# Designing a minibinder for the murein hydrolase activator NlpD

How can a small helical protein hold on to a surface that is part greasy and part charged? This site on NlpD, from an unclassified Variovorax, combines strands bearing tyrosine, leucine and valine with loops that offer arginine, lysine and exposed backbone. A binder has to cover nonpolar surface while leaving polar groups with partners.

The target sequence, possibly one domain of the protein: MPQSQQPAPVAAAAAPGAERTFLRPAKGAVLARFDGQRSKGVDFGGVEGDPVYAARGGKVVYSGNGLRGYGRLLLIKHDATFVSAYAHNSELLVKAGQTVKRGQLVARMGSTDADRVMLHFELRRQGKAVDPMGYLAESPSP

The 65-residue starting binder: SEEKLLRELLKQNNVEALLEFYELRKGKKVPKSVIKKAMKEAKKRKIKSLDDFFDLVEKIYLESQ

Structure prediction before any mutation:
């Protein structure tokens, strides 16, 4: 007898699946992963100008280049729990205070304050850096 | 510069950005209230260095525990 693949309705679970639906912010290969020590995020490869997408909807907390080591940096607060950071961009397309949607083009990849073209992506849960790969979907949704 | 960044964020009363920068730079979690206290003290002391600001944050946090 064929069965419904999800017999217990997921609607009974209180937690939304939203944590697992963070969009991968760049299409390039993973160059380096979170290790909680040297790397507080994930590095994605690519070429200068490659699109960088908001991993989830939220409000832009910072868009600028004033913090040493991050280059052109974007911070998005998604809710009370999650904040994401997008570093080394060649161009920032959104400003602090702006609301963005999941999958919105928000920056272009660069090498600002980095030794190669890449996106350094950090995800923080309740202020603590977490391994983004456990929260990211397999590929970006353009 | 980071001195210009701190000056601008203090003027804007941008607690959220300073909290996130502290966590990015120091890799440590602090309550928003600690950042607010540090901002008030930094304005009073006219602190200009971002690193000095974060040292102040750490001091206030440690004293609050």
């Amino acid at each position: 007898m064929p069965q419904s693949q999800q017999p217990a309705p997921v609607a009974a679970a209180a937690a939304p699946g939203a944590e697992r639906t963070f969009l991968r912010p760049a299409k390039g290969a993973v160059l380096a992963r979170f290790d909680g020590q040297r790397s507080k995020g994930v590095d994605f490869g690519g070429v200068e100008g490659d699109p960088v997408y908001a991993a989830r909807g939220g409000k832009v907390v910072y868009s600028g280049n004033g913090l040493r080591g991050y280059g052109r940096l974007l911070l998005i607060k998604h809710d009370a729990t999650f904040v994401s950071a997008y570093a080394h961009n060649s161009e920032l397309l959104v400003k602090a205070g702006q609301t963005v949607k999941r999958g919105q083009l928000v920056a272009r990849m660069g090498s600002t304050d980095a030794d190669r073209v890449m996106l350094h992506f950090e995800l923080r849960r309740q202020g603590k850096a977490v391994d983004p790969m456990g929260y990211l979907a397999e590929s970006p949704s353009p | 510069s980071e001195e210009k960044l701190l000056r601008e964020l203090l003027k804007q009363n941008n607690v959220e950005a300073l909290l996130e920068f502290y966590e990015l730079r120091k890799g440590k979690k602090v309550p928003k209230s600690v950042i607010k206290k540090a901002m008030k003290e930094a304005k009073k002391r006219k602190i200009k260095s971002l690193d000095d600001f974060f040292d102040l944050v750490e001091k206030i946090y440690l004293e609050s525990q």

All structures and binding effects here are computed, not measured, and may be mistaken. Each trial is compared with the parent sequence, the best design up to that point.

## Trial 1: Glu2 to Lys

Changing Glu2 to Lys, in the binder's first helix, is expected to reduce affinity. The glutamate lies against the target's Arg68 and hydrogen-bonds to its backbone, whereas lysine finds no lasting contact. A positive side chain is probably a poor neighbor for that arginine.

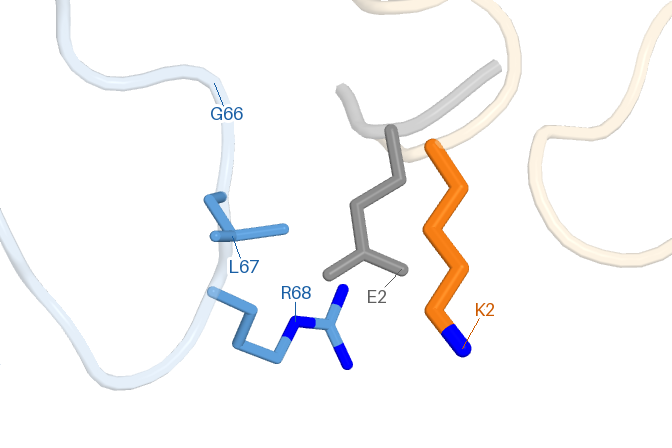
Glu2 to Lys near the target's Gly66, Leu67 and Arg68, with the old side chain gray, the new one orange and target residues blue. Each close-up shows one of several predicted models, with close polar atoms joined by dashes; the description keeps to bonds found in a majority of the models.

## Trial 2: Ala17 to Leu and Arg25 to Phe

With Ala17 to Leu and Arg25 to Phe, both in helix 2, the binder is predicted to bind far more weakly. In the parent, Ala17 grazes the target's Val61, and Arg25 sits near the like-charged Arg68. The variant cannot be placed reliably, so contacts cannot show which change is responsible.

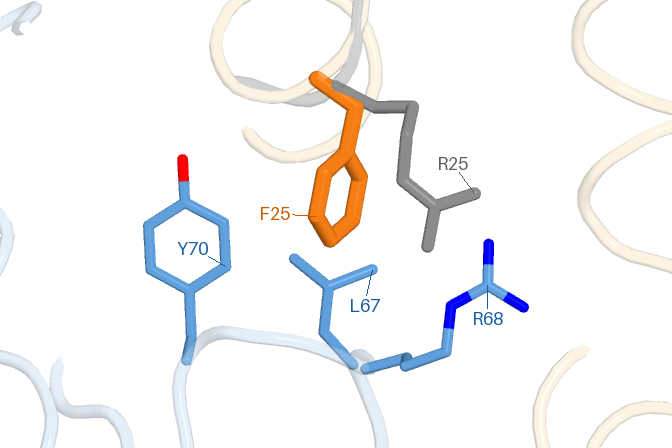
Arg25 to Phe, overlaid on the parent's pose, beside the target's Leu67, Arg68 and Tyr70.

## Trial 3: Glu2 to Gln and Gly27 to Gln

The calculation disfavors Glu2 to Gln combined with Gly27 to Gln. Gln2 only brushes the target's Gly66 and Arg68, losing the hydrogen bond. In the loop after helix 2, Gln27 reaches the target's Lys40 and bonds to the Ala129 backbone, where glycine had no steady partner. The loss at position 2 may outweigh that gain.

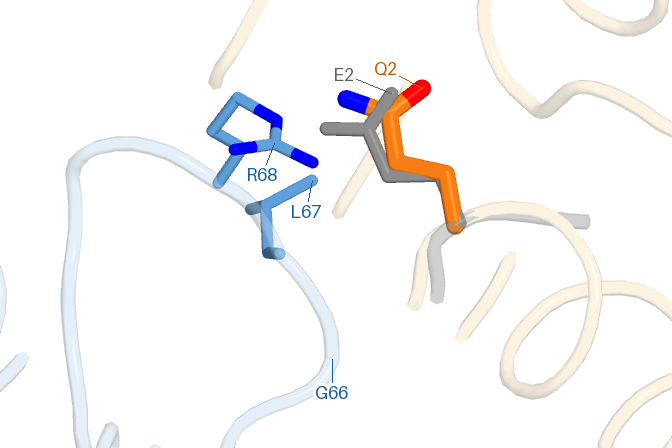
Glu2 to Gln near the target's Gly66, Leu67 and Arg68.

## Trial 4: Glu16 to Leu

Glu16 to Leu, in helix 2, is predicted to be neutral. Contact with the target's Lys77 gives way to a faint touch on Val61, suggesting that the glutamate contributes little. The parent is kept.

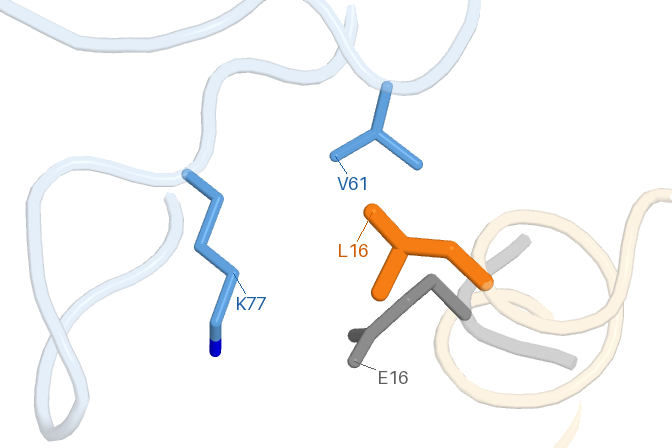
Glu16 to Leu with the target's Val61 and Lys77.

## Trial 5: Glu23 to Phe

Glu23 to Phe is predicted to be highly deleterious. This helix 2 glutamate rests against the target's Gly127, and with phenylalanine no dependable binding arrangement emerges. A large, wholly nonpolar ring may not suit that loop, though there are no new contacts to confirm it.

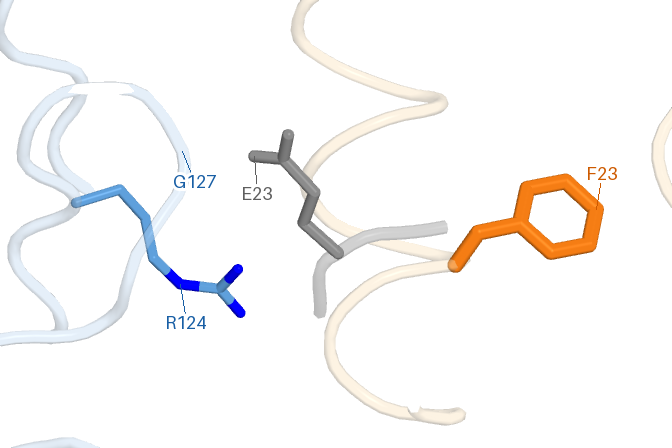
Glu23 to Phe by the target's Arg124 and Gly127.

## Trial 6: Leu5 to Phe

Replacing Leu5 with Phe in helix 1 is expected to reduce affinity sharply. Both side chains touch the target's Tyr62, Gly66 and Leu67, but the binder shifts and its Glu2 loses hold of Arg68. A new salt bridge from binder Glu20 to target Lys77 does not compensate. The rigid ring may be too bulky for the original fit.

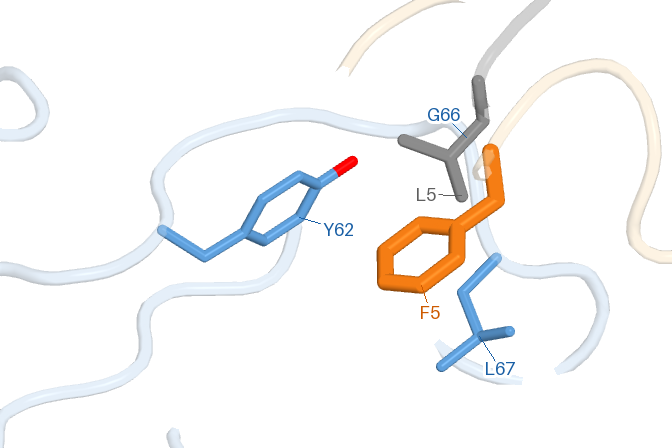
Leu5 to Phe against the target's Tyr62, Gly66 and Leu67.

## Trial 7: Glu2 to Ala

Glu2 to Ala is predicted to be harmful. Alanine just skims the target's Gly66 and loses the Arg68 contacts, while binder Lys29 loses its bond to the target's Gln126 backbone. Since alanine adds no charge, the glutamate itself appears useful in this parent.

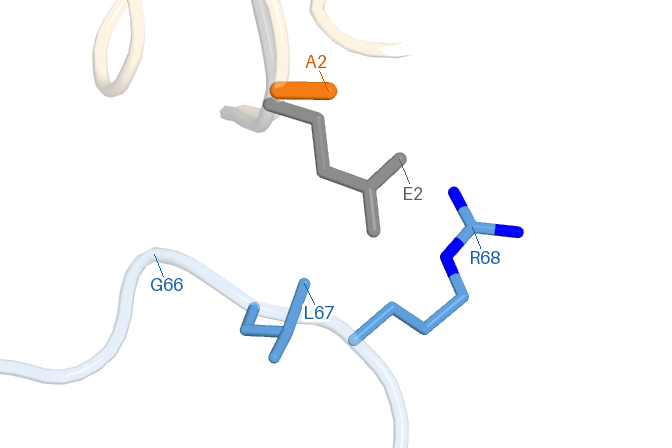
Glu2 to Ala near the target's Gly66, Leu67 and Arg68.

## Trial 8: Glu2 to Ile and Glu23 to Met

Together, Glu2 to Ile and Glu23 to Met are disfavored by the calculation. Isoleucine gives up the target's Arg68 for a marginal contact with Gly66, while methionine keeps the glutamate's contact with Gly127. Position 2 is the likelier cause, although the changes are not separated.

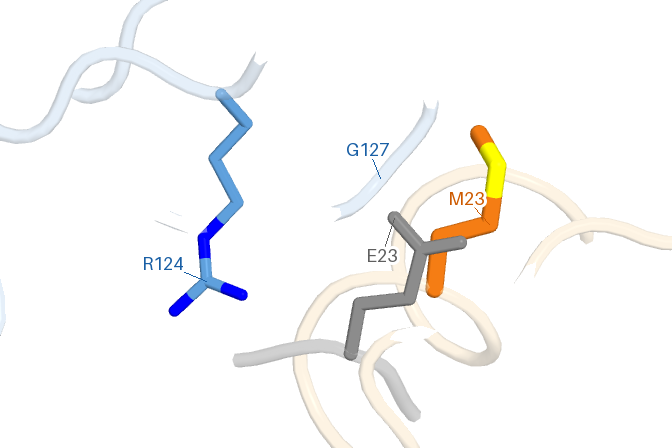
Glu23 to Met by the target's Arg124 and Gly127.

## Trial 9: Glu2 to Lys and Leu24 to Phe

A binder carrying Glu2 to Lys and Leu24 to Phe is predicted to bind more weakly. In helix 2, Leu24 touches the target's Tyr70; phenylalanine adds Leu67, Leu75, Ala85 and Arg124, plus a backbone hydrogen bond to Arg124. Lys2, however, puts positive charge near the target's Arg68. That change is already disfavored alone, so the value of Phe24 remains open.

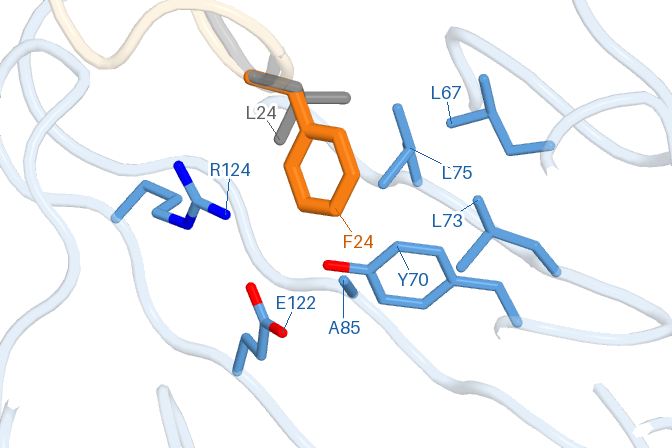
Leu24 to Phe among the target's Leu67, Tyr70, Leu75, Ala85 and Arg124, with the old binder overlaid on the new pose.

## Trial 10: Ala17 to Gly

Ala17 to Gly is expected to reduce affinity. Either residue only grazes the target's Val61, so local contacts explain little. Glycine may loosen helix 2, which would fit binder Glu20 losing the target's Leu75 and binder Lys29 losing its bond to Gln126.

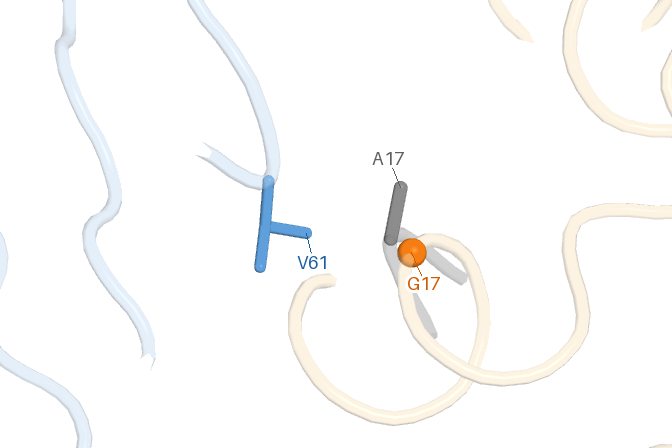
Ala17 to Gly next to the target's Val61.

## Trial 11: Ser1 to Thr and Arg25 to Phe

Ser1 to Thr with Arg25 to Phe is predicted to be very harmful. The parent's terminal serine lightly touches the target's Gly66, but the variant has no trustworthy placement. Phe25 is shared with trial 2, making it the natural suspect, though neither trial tests it alone.

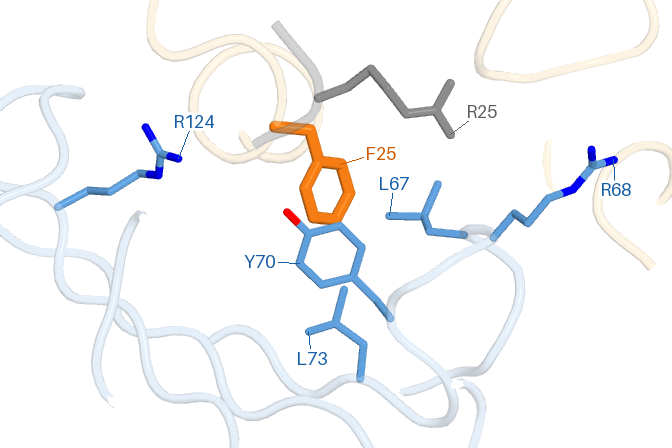
Arg25 to Phe amid the target's Leu67, Arg68, Tyr70, Leu73 and Arg124.

## Trial 12: Glu20 to Met and Arg25 to Lys

Glu20 to Met and Arg25 to Lys, both in helix 2, are predicted to be harmless as a pair, with no clear gain. Methionine keeps the target's Leu75 and Val83 and adds Arg124. Lysine, replacing an arginine near the like-charged Arg68, lies along the target's Leu67 and bonds to the Arg68 backbone. Long, flexible side chains seem tolerated here, and the parent stays.

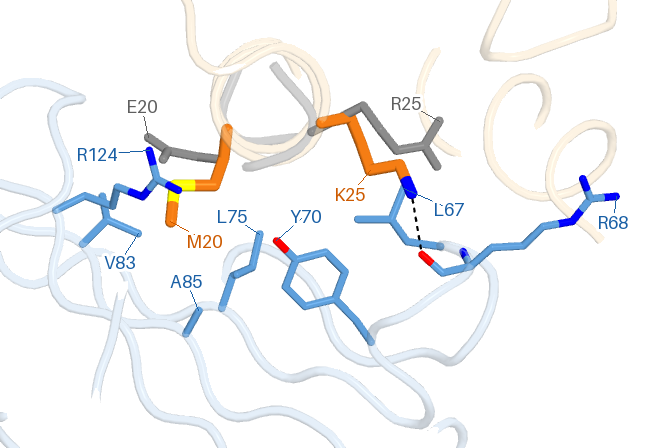
Glu20 to Met and Arg25 to Lys with the target's Leu67, Arg68, Leu75, Val83 and Arg124.

## Trial 13: Leu5 to Lys

Leu5 to Lys is expected to enhance affinity. Where leucine touched the target's Tyr62, Gly66 and Leu67, lysine lies along Asn65 and Gly66 and hydrogen-bonds to the Asn65 backbone. Helix 2 gains contacts too: binder Ala17 with Tyr62, Phe21 with Gly66 and Leu24 with Leu67.

Unlike phenylalanine, a flexible chain with a polar tip may satisfy the loop while letting helix 2 settle in. Binder Glu2 loses its Arg68 contacts, so they are evidently dispensable in this arrangement. Lys5 joins the parent sequence.

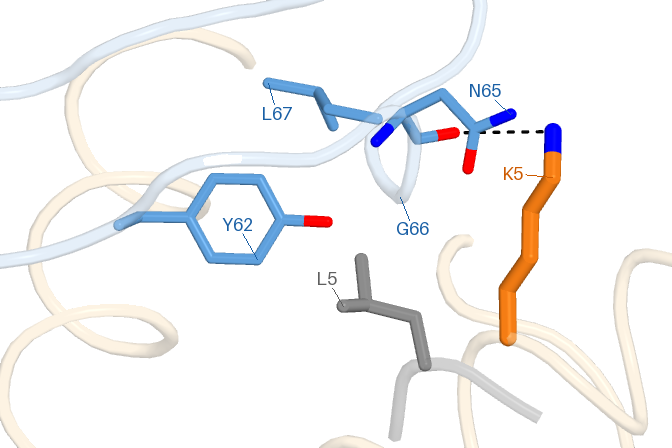
Leu5 to Lys by the target's Tyr62, Asn65, Gly66 and Leu67.

## Trial 14: Asn14 to Asp

The calculation disfavors Asn14 to Asp, in the loop before helix 2. In the new parent, asparagine hydrogen-bonds to the target's Val61 backbone, while aspartate makes no stable contact. The likely reason is that an amide can donate a hydrogen bond and a carboxylate cannot.

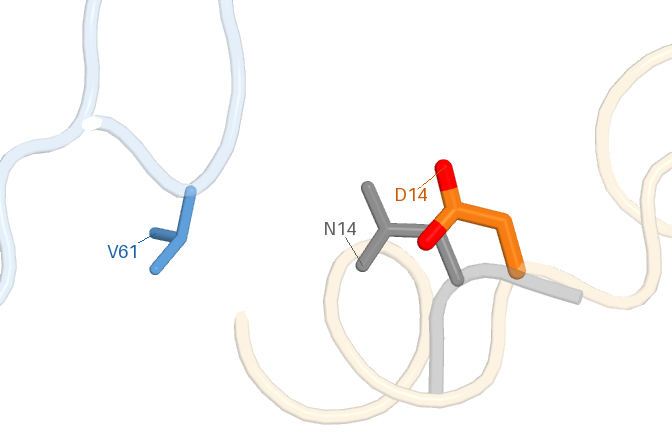
Asn14 to Asp beside the target's Val61.

## Trial 15: Asn14 to Asp and Phe21 to Ile

Combining Asn14 to Asp with Phe21 to Ile is predicted to be strongly deleterious. The bond to the target's Val61 again disappears. In helix 2, Phe21 spans the target's Tyr62, Gly66, Leu67 and Leu75, but isoleucine reaches only Tyr62 and Leu67, and binder Lys5 loses its Asn65 bond. The predicted drop exceeds that of Asp14 alone, suggesting that the broad ring matters.

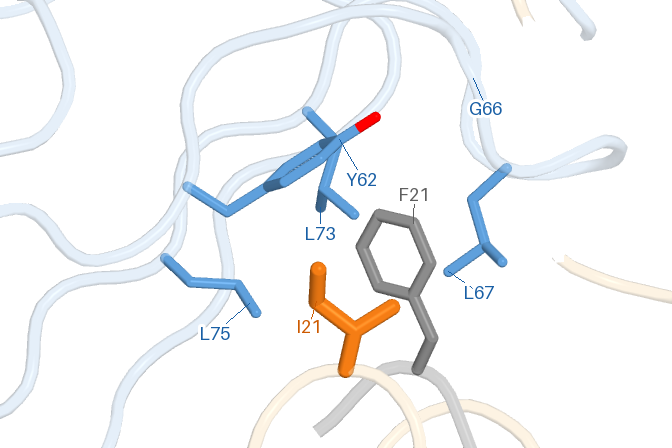
Phe21 to Ile among the target's Tyr62, Gly66, Leu67, Leu73 and Leu75.

## Trial 16: Glu23 to His and Gly27 to Asn

With Glu23 to His and Gly27 to Asn, the binder is predicted to bind more tightly. Histidine preserves the glutamate's contact with the target's Gly127 and its backbone bond to Arg124. Where glycine scarcely reached Arg124, asparagine hydrogen-bonds to it and to the Ala129 backbone, and touches Lys40. Binder Leu24 also gains a backbone bond to Arg124. This polar network plausibly explains the gain, but neither change is tested alone. Both are kept.

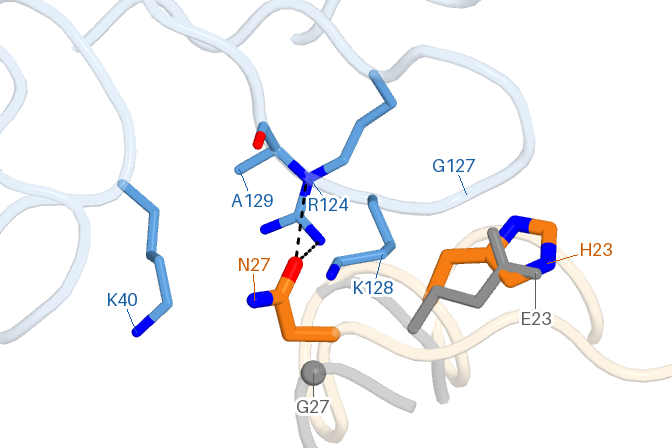
Gly27 to Asn and Glu23 to His with the target's Lys40, Arg124, Gly127, Lys128 and Ala129.

## The resulting design

The best design carries Leu5 to Lys, Glu23 to His and Gly27 to Asn. It is predicted to bind far more tightly than the start, with a confidently modelled interface.

Its sequence: SEEKKLRELLKQNNVEALLEFYHLRKNKKVPKSVIKKAMKEAKKRKIKSLDDFFDLVEKIYLESQ

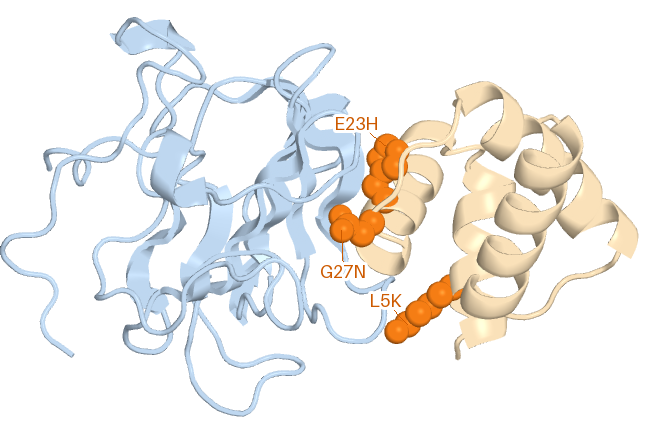
The final complex, with the target pale blue, the binder pale orange and side chains that differ from the start as orange spheres.

## What this target wants

The predictions favor a nonpolar center on helix 2, with binder Phe21 and Leu24 covering the target's Tyr62, Leu67, Tyr70 and Leu75 between them. Binder Leu9, Leu50 and Phe54 extend that cover, and Asp51 forms a salt bridge with the target's Arg68, though none of these four is varied.

At the edges, they favor hydrogen-bonding side chains: binder Lys5 for the target's Asn65 backbone, and Asn27, paired with His23, for the region around Arg124 and Ala129. Position 25 appears to suit a long, basic residue that can reach the Arg68 backbone. Glu2 and Asn14 are worth keeping, although neither is among the final modelled contacts.

The calculations disfavor phenylalanine at binder positions 5 and 23, and probably 25, along with aspartate at 14, glycine at 17 and, apparently, isoleucine at 21.